# A nanobody against a chemotaxis protein, one swap at a time

Let's begin with the surface the nanobody covered: a helical patch on a chemotaxis protein, where acidic side chains and arginines lay among polar and small hydrophobic ones.

Here is the target: MTLPSDHARLLEAVADELAQVRQQLDGVETLVGDLTRHAPSQDRPRVLTEAQSLDMLIQRVEALSGVLRSLGAGVTPARAVAGVTLTDLAARLSLAEGEPTAAAANAGDLLLF

And the starting nanobody: EVQLLESGGGEVQPGGSLRLSCAASGFTFSSSEMSWYRQAPGKQREWVSTIEPDGTTLYAESVKGRFTISRDNAKNTLYLQMSSLRAEDTAVYYCAKLVFRDGPFGGTIRVYWGQGTLVTVKP

Folding the sequences together gives this model.
């Protein structure tokens, strides 16, 4: 699929904005990591729950930036999404393309989460 | 390179049992802290259980006494034995590896997730 050059530049610009959002999270990421490393054993499960939520947010931002950059570089939508390692995100993006992922097809009804 | 693949989910009746497995590759499994998390529809992902490299186990209060985490280092496989299942246990279950990374401003955490396996406890 071929994109006009102004659409491609916009996609890359949005990818850059997401990359900047990711970079703005650096300080929060290190703060949470330090808190998790030093958490007492009894508090560790609760701190880990919040730490994994932040890490999931970061991974989603990184993946979306990567997809948009690939599309702006002329990569097909299917190939751009194939690089996404977060399975639930890949499944949602593939449904927007009208195709289920291989993992979702093999694992049953995971597409709804 | 880190890969985690869950299996063993399915439909069960209340009071039933399931065993989940997570095949791990791309890292030294025997020295890694491994966890199970779950996510019910419309809810945040929540911690279920952790097993440390030395075999120490931790459980969320909601599953204590009903779920057992274990590992087989020879097979690079993490397990979750679930019994006395209830409707509130219905969720996608995820295998997770936490990695502490050093950086110029301090340490950070990266969580590697499996694809998830669905457990449905029918009313």
């Amino acid at each position: 699929m071929t994109l006009p050059s102004d659409h491609a530049r916009l996609l890359e610009a949005v990818a850059d904005e997401l990359a900047q959002v990711r970079q703005q999270l650096d300080g929060v990421e290190t703060l949470v990591g330090d808190l998790t490393r030093h958490a007492p054993s009894q508090d560790r499960p609760r701190v880990l729950t919040e730490a994994q939520s932040l890490d999931m947010l970061i991974q989603r931002v990184e993946a979306l930036s990567g997809v948009l950059r690939s599309l702006g570089a002329g990569v097909t939508p299917a190939r751009a999404v194939a690089g996404v390692t977060l399975t639930d995100l890949a499944a949602r993006l593939s449904l927007a393309e009208g195709e289920p992922t291989a993992a979702a097809a093999n694992a049953g009804d995971l597409l709804l989460f | 390179e880190v890969q985690l693949l869950e299996s063993g989910g399915g439909e069960v009746q209340p009071g039933g049992s399931l065993r989940l497995s997570c095949a791990a590759s791309g890292f030294t499994f025997s020295s890694s802290e491994m966890s199970w998390y779950r996510q019910a529809p419309g809810k945040q992902r929540e911690w279920v259980s952790t097993i440390e490299p030395d075999g120490t186990t931790l459980y969320a209060e909601s599953v204590k006494g009903r779920f057992t985490i274990s590992r087989d280092n020879a097979k690079n496989t993490l397990y979750l034995q679930m019994s006395s299942l209830r409707a509130e246990d219905t969720a996608v279950y995820y295998c997770a590896k936490l990695v502490f990374r050093d950086g110029p401003f301090g340490g950070t955490i990266r969580v590697y997730w499996g694809q998830g396996t669905l457990v449905t406890v029918k009313p």

Every structure and binding effect you'll meet here was computed, and none was measured. Residues are numbered sequentially along each chain, without an antibody numbering scheme. At each step, a variant was ranked against the best design so far, which I'll call the template.

## Step 1: R110K

The predicted effect of R110K on binding was detrimental. In the binder's CDR3 loop, R110 formed salt bridges with target D55 and E62 and lay against Q59, despite the like charge of target R22 nearby. With lysine, the binder could not be placed reliably. Lysine kept the charge, so arginine's reach and broad, hydrogen-bonding tip may have mattered. The starting design remained the template.

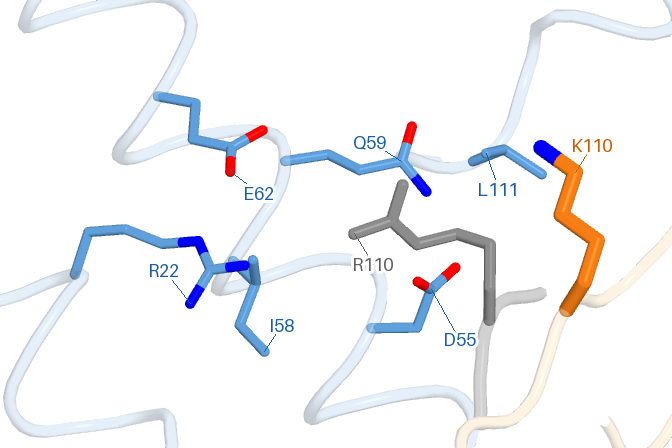
R110K near target R22, D55, Q59 and E62, with the old side chain gray, the new one orange and target residues blue. Only one of the repeated predictions is pictured each time, with dashes for its possible hydrogen bonds; the text follows the consensus of the predictions, so the two can differ.

## Step 2: I109L

I109L was evaluated for its effect on binding, and the computed call was favorable. In CDR3, isoleucine had rested on target G33 and T36, whereas leucine rested on A51. Binder T108 lost touch with target T30, but the framework gained hydrogen bonds: Y37 to the backbone of target L48, Q44 to target S53, and a backbone bond between W47 and target T49. Moving the side chain's branch point perhaps let the whole binder settle differently. This variant became the template.

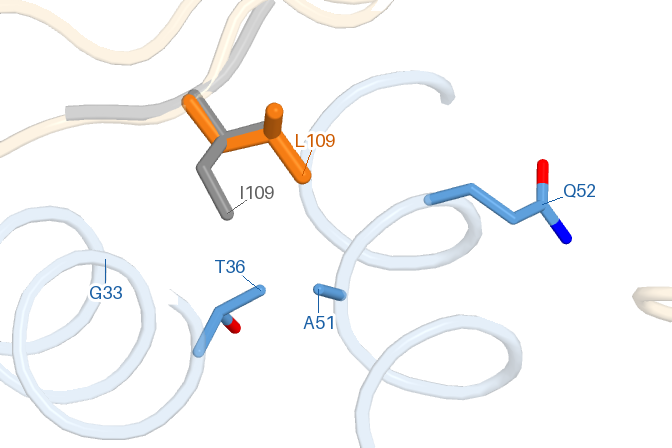
I109L with target G33, T36, A51 and Q52.

## Step 3: F100S

Predicted binding after F100S deteriorated sharply. The CDR3 phenylalanine had lain against target T36 and R37, and the serine variant had no trustworthy placement. An aromatic ring can cover a threonine methyl and an arginine's long stem, which serine was probably too small to do. The template kept F100.

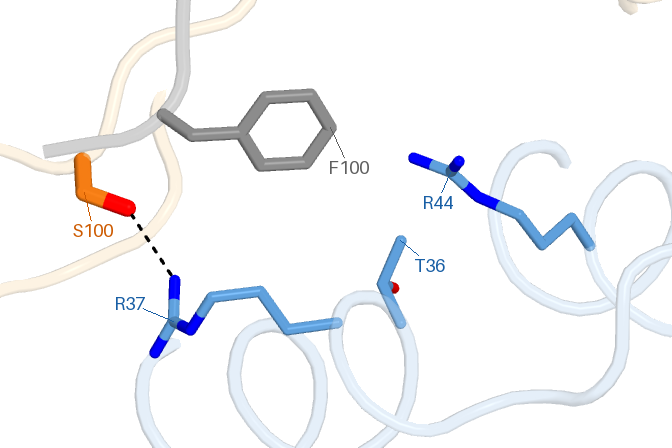
F100S with target T36, R37 and R44.

## Step 4: R110K

With R110K installed, now alongside L109, the design was predicted to be a far inferior binder. Arginine had still paired with target D55 and E62, and lysine again left the binding arrangement uncertain. Charge alone seemed insufficient in either background, and the swap was dropped.

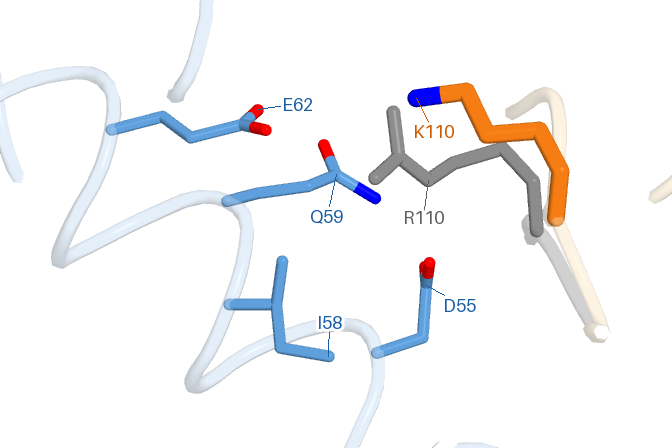
R110K with target D55, I58, Q59 and E62.

## Step 5: L98I

Per the model, L98I probably impaired recognition of the target severely. This CDR3 leucine only grazed target L48, yet isoleucine left no dependable complex. So faint a contact doesn't explain the loss, though branching nearer the backbone may have disturbed the base of the loop. L98 stayed.

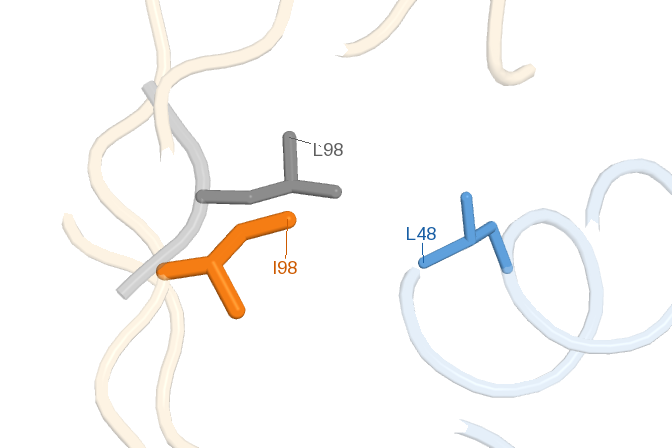
L98I beside target L48.

## Step 6: E33M/F105L

With E33M/F105L, modelled binding went up. In CDR1, E33 had formed a salt bridge with target R44, which methionine merely brushed. In CDR3, F105 had hardly reached target T30, while leucine nestled against D26 and T30. Binder Q44 also gained a hydrogen bond to target E50, and binder T108 regained target T30. Closer packing may have outweighed the lost charge pair, but we can't credit either swap alone. Both entered the template.

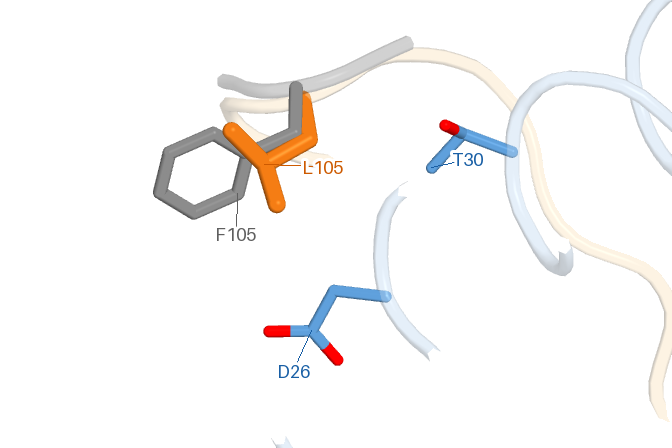
F105L with target D26 and T30.

## Step 7: D102I

The computed effect of D102I on binding was strongly detrimental. This CDR3 aspartate had formed a salt bridge with target R37, and with isoleucine no convincing placement emerged. A hydrocarbon side chain offers an arginine no countercharge, which was a plausible reason. The template kept D102.

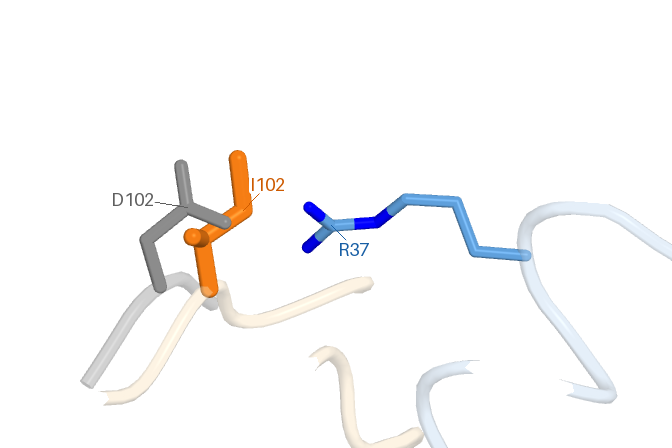
D102I beside target R37, with the variant laid onto the template's pose.

## Step 8: G106P

When G106P was evaluated for binding, the prediction was strongly unfavorable. G106, in CDR3, only skimmed target T30 and D34, and the proline variant could not be positioned with confidence. Glycine allows backbone angles that proline's ring forbids, so I suspect the shape of the loop suffered. The swap was set aside.

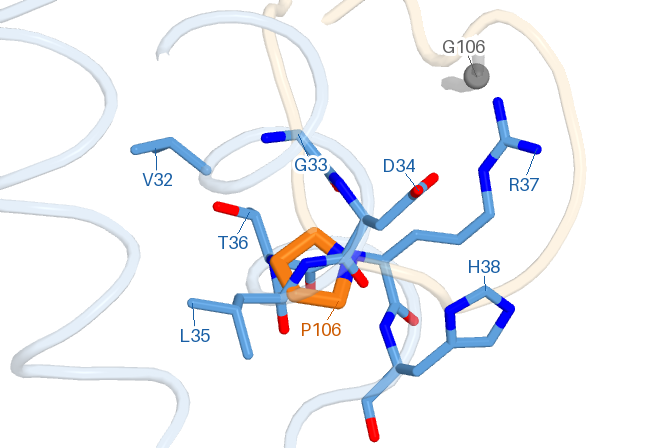
G106P laid onto the template's pose, alongside target V32 through H38.

## Step 9: G107R/R110L

After G107R/R110L, predicted binding deteriorated greatly. In CDR3, G107 had made a backbone hydrogen bond with target D34, and R110 had bridged to target D55 and E62. The variant found no clear seat. Losing those salt bridges or crowding the loop with arginine could have been responsible, and this step couldn't separate them. Neither swap was kept.

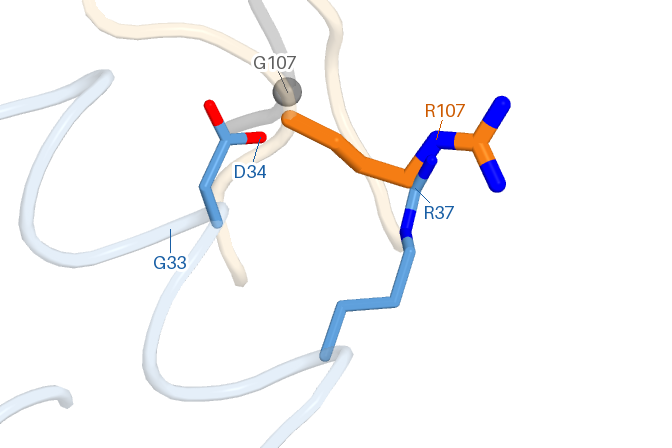
G107R laid onto the template's pose, near target G33, D34 and R37.

## Step 10: V111W

With V111W in place, the nanobody was expected to be a much poorer binder. This CDR3 valine sat against target Q52 and D55, with backbone hydrogen bonds to D55 and Q59. Tryptophan left the complex unresolved, perhaps because its large double ring couldn't fit where the chains came so close. The template kept valine.

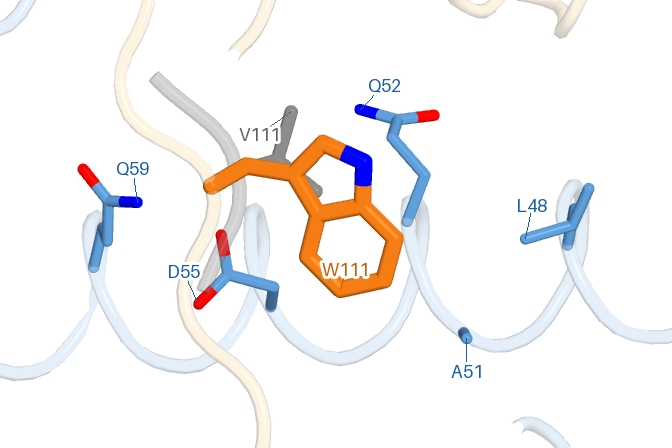
V111W with target L48, A51, Q52, D55 and Q59.

## Step 11: R101V/T108K

According to the model, R101V/T108K probably did great harm to recognition. In the template's CDR3, R101 made only glancing contact with target R37, while T108 leaned on target E29 and T30. You might expect lysine to suit a nearby glutamate, but no reliable arrangement appeared. Position 108 may have favored a compact side chain, although either swap could have been at fault. Both were dropped.

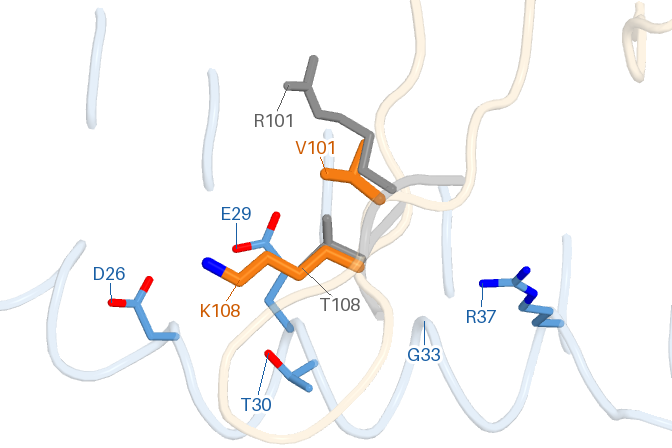
R101V/T108K with target D26, E29, T30, G33 and R37.

## Step 12: E52W/F100E

With E52W/F100E, computed binding went down steeply. E52, in CDR2, had no consistent target partner in this template, while binder F100 covered target T36 and R37. The variant's position was uncertain. Any attraction between the new glutamate and R37 evidently wasn't enough, though the bulky tryptophan may have shared the blame with the lost ring. The template was unchanged.

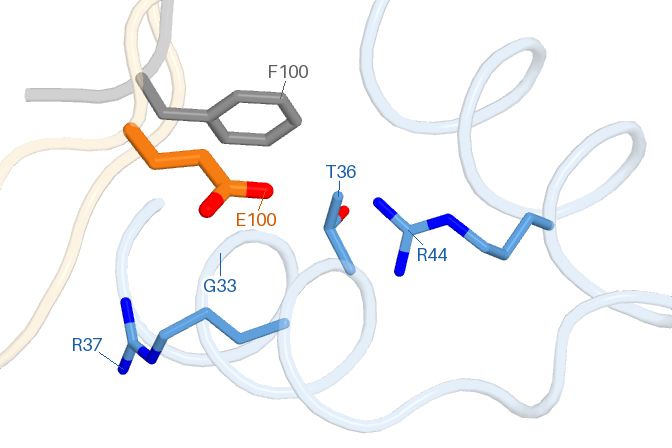
F100E with target G33, T36, R37 and R44.

## Step 13: G107S

The modelled effect of G107S on binding was favorable. Serine kept this CDR3 position's backbone hydrogen bond with target D34 and added a hydrogen bond to target R37, although binder Q44 lost its bond to target E50. A small hydroxyl-bearing side chain apparently reached a polar partner without crowding the loop. S107 joined the template.

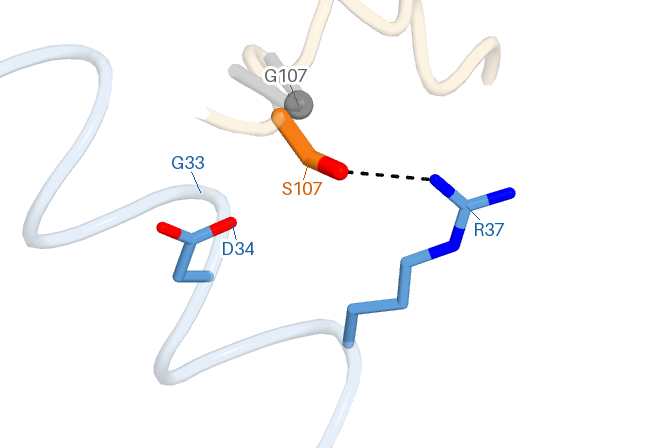
G107S with target G33, D34 and R37.

## Step 14: R110E

R110E was assessed for its effect on binding, and the computed verdict was strongly unfavorable. The swap reversed the charge that had paired with target D55 and E62, and no credible complex resulted. Repulsion from those acids likely outweighed any attraction to target R22. Arginine stayed.

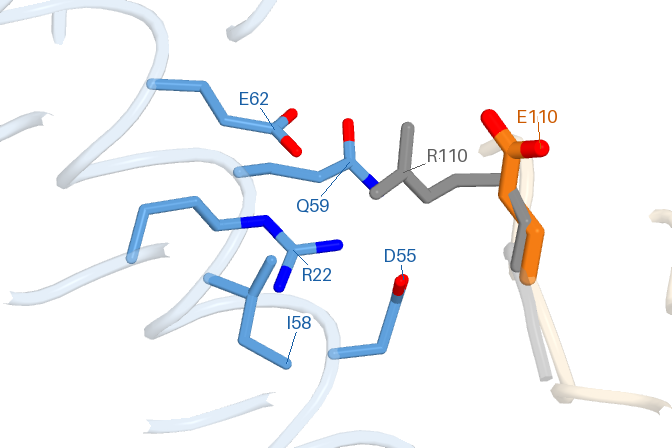
R110E laid onto the template's pose, near target R22, D55, Q59 and E62.

## Step 15: V111Y

Predicted binding after V111Y deteriorated. Tyrosine preserved valine's contacts, added a hydrogen bond to the backbone of target L48, and pressed against target A51. But binder L109 traded target A51 for T36, and binder T108 lost target T30. The ring seemed to gain its contacts at its neighbors' expense, so this was another sign that bulk suited the position poorly. V111 remained.

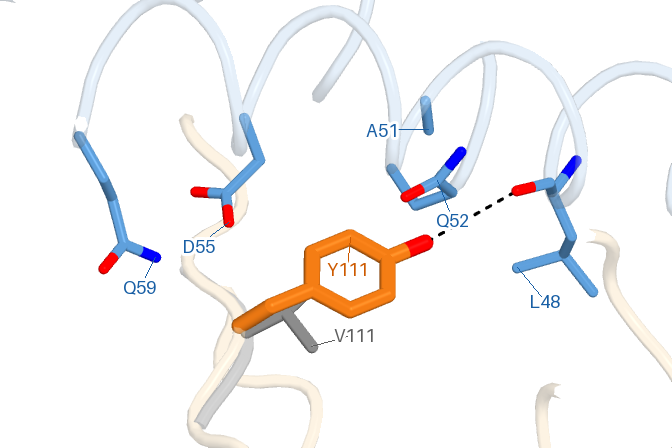
V111Y with target L48, A51, Q52, D55 and Q59.

## Step 16: T108L

Carrying T108L, the design was predicted to be a far weaker binder. Leucine lay on target E29 and T30 just as threonine had, and binder S107 even gained hydrogen bonding and packing with target D34. The contacts don't account for this one. A larger, greasier side chain may simply have been a poor match for that polar spot. The template kept T108.

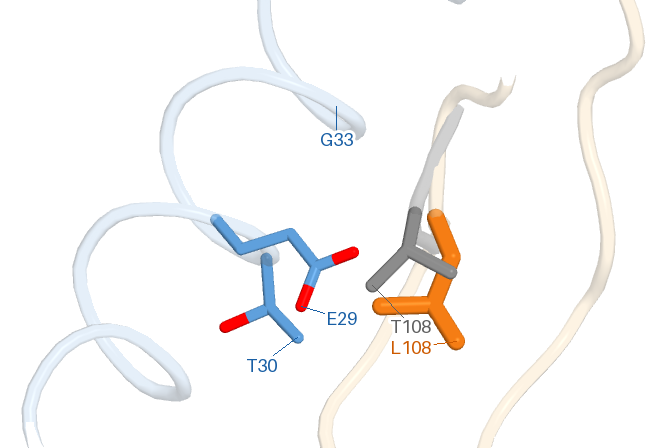
T108L with target E29, T30 and G33.

## Step 17: G106A

Per the model, G106A probably impaired recognition badly. Glycine had only light contact with target T30 and D34, yet adding a methyl group left the binder without a reliable placement. Taken with the proline result, that suggested the loop needed glycine's backbone freedom or its tiny size. G106 stayed.

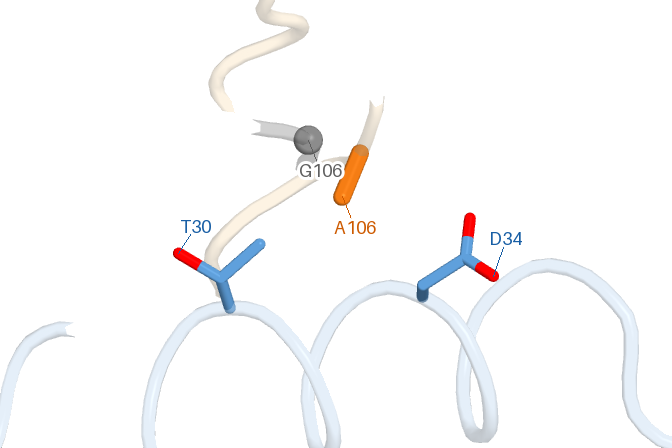
G106A with target T30 and D34.

## Step 18: E52M

With E52M, predicted binding more or less stayed put. In this template, E52 of CDR2 formed a salt bridge with target R44, whereas methionine made no lasting contact. That bridge, absent from an earlier template, was apparently worth little, as is common for charge pairs exposed to water. The swap was not carried forward.

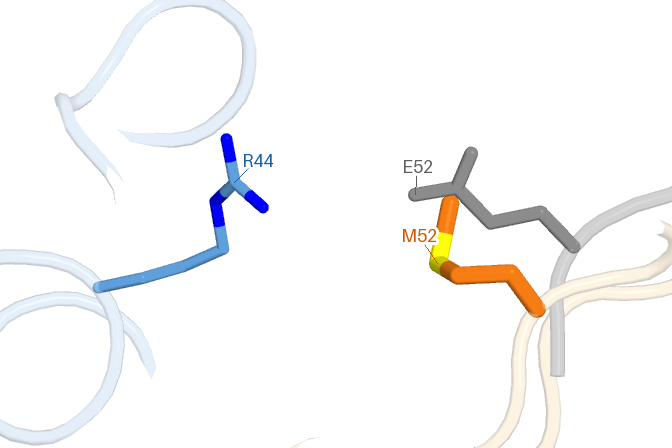
E52M beside target R44.

## Step 19: L58I/F100Q

The predicted effect of L58I/F100Q on binding was strongly detrimental. In CDR2, isoleucine rested on target R44 as leucine had. In CDR3, glutamine retained contact with target T36 and R37 and added a hydrogen bond to the backbone of G33, while binder S107 lost its bond to target R37. A need for the ring would fit the other swaps at position 100, but L58I was never tested alone. Neither swap was kept.

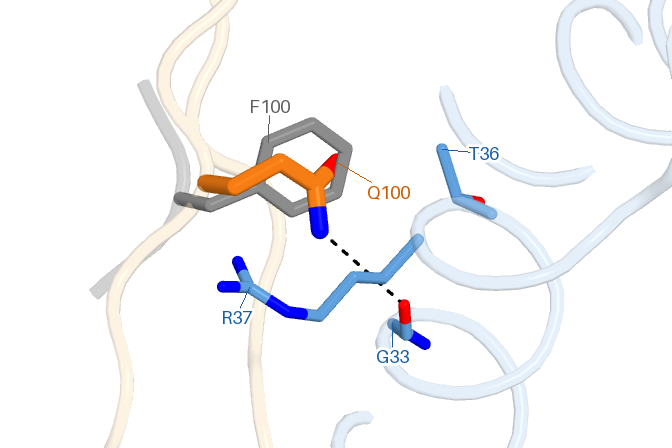
F100Q with target G33, T36 and R37.

## E33M/F105L/G107S/I109L

That brings us to the best design of the series, which carried E33M/F105L/G107S/I109L. It ranked far above the start in predicted binding, and its interface was modelled with confidence.

Here is its sequence: EVQLLESGGGEVQPGGSLRLSCAASGFTFSSSMMSWYRQAPGKQREWVSTIEPDGTTLYAESVKGRFTISRDNAKNTLYLQMSSLRAEDTAVYYCAKLVFRDGPLGSTLRVYWGQGTLVTVKP

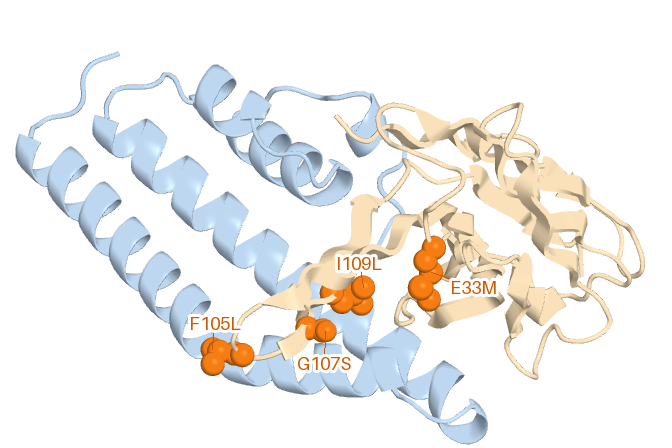
The whole final complex, with the target pale blue, the binder pale orange and the side chains of E33M/F105L/G107S/I109L as orange spheres.

So what did this target want from a binder? The predictions favored an interface carried largely by CDR3, with arginine at 110 facing target D55 and E62. Around target R37, they favored phenylalanine at 100 for packing, aspartate at 102 for charge and serine at 107 for hydrogen bonding. They also preferred threonine at 108 against target E29 and T30, leucine at 109 against target A51, and a compact valine at 111, with backbone bonds to target D55 and Q59. Binder M33 and L105 were favored as a pair. Framework residues Y37, Q44, R45, W47 and W113 completed the interface along target P45 to M56, though none was varied.

As for what to avoid, the predictions went against replacing binder R110, even with lysine, and against every variant lacking the ring at 100 or the acid at 102. They also disfavored alanine or proline at 106, isoleucine at 98, leucine at 108 and aromatic bulk at 111. An extra contact was no guarantee of better predicted binding, and the swaps favored in CDR3 were modest ones that appeared to refine the loop's fit.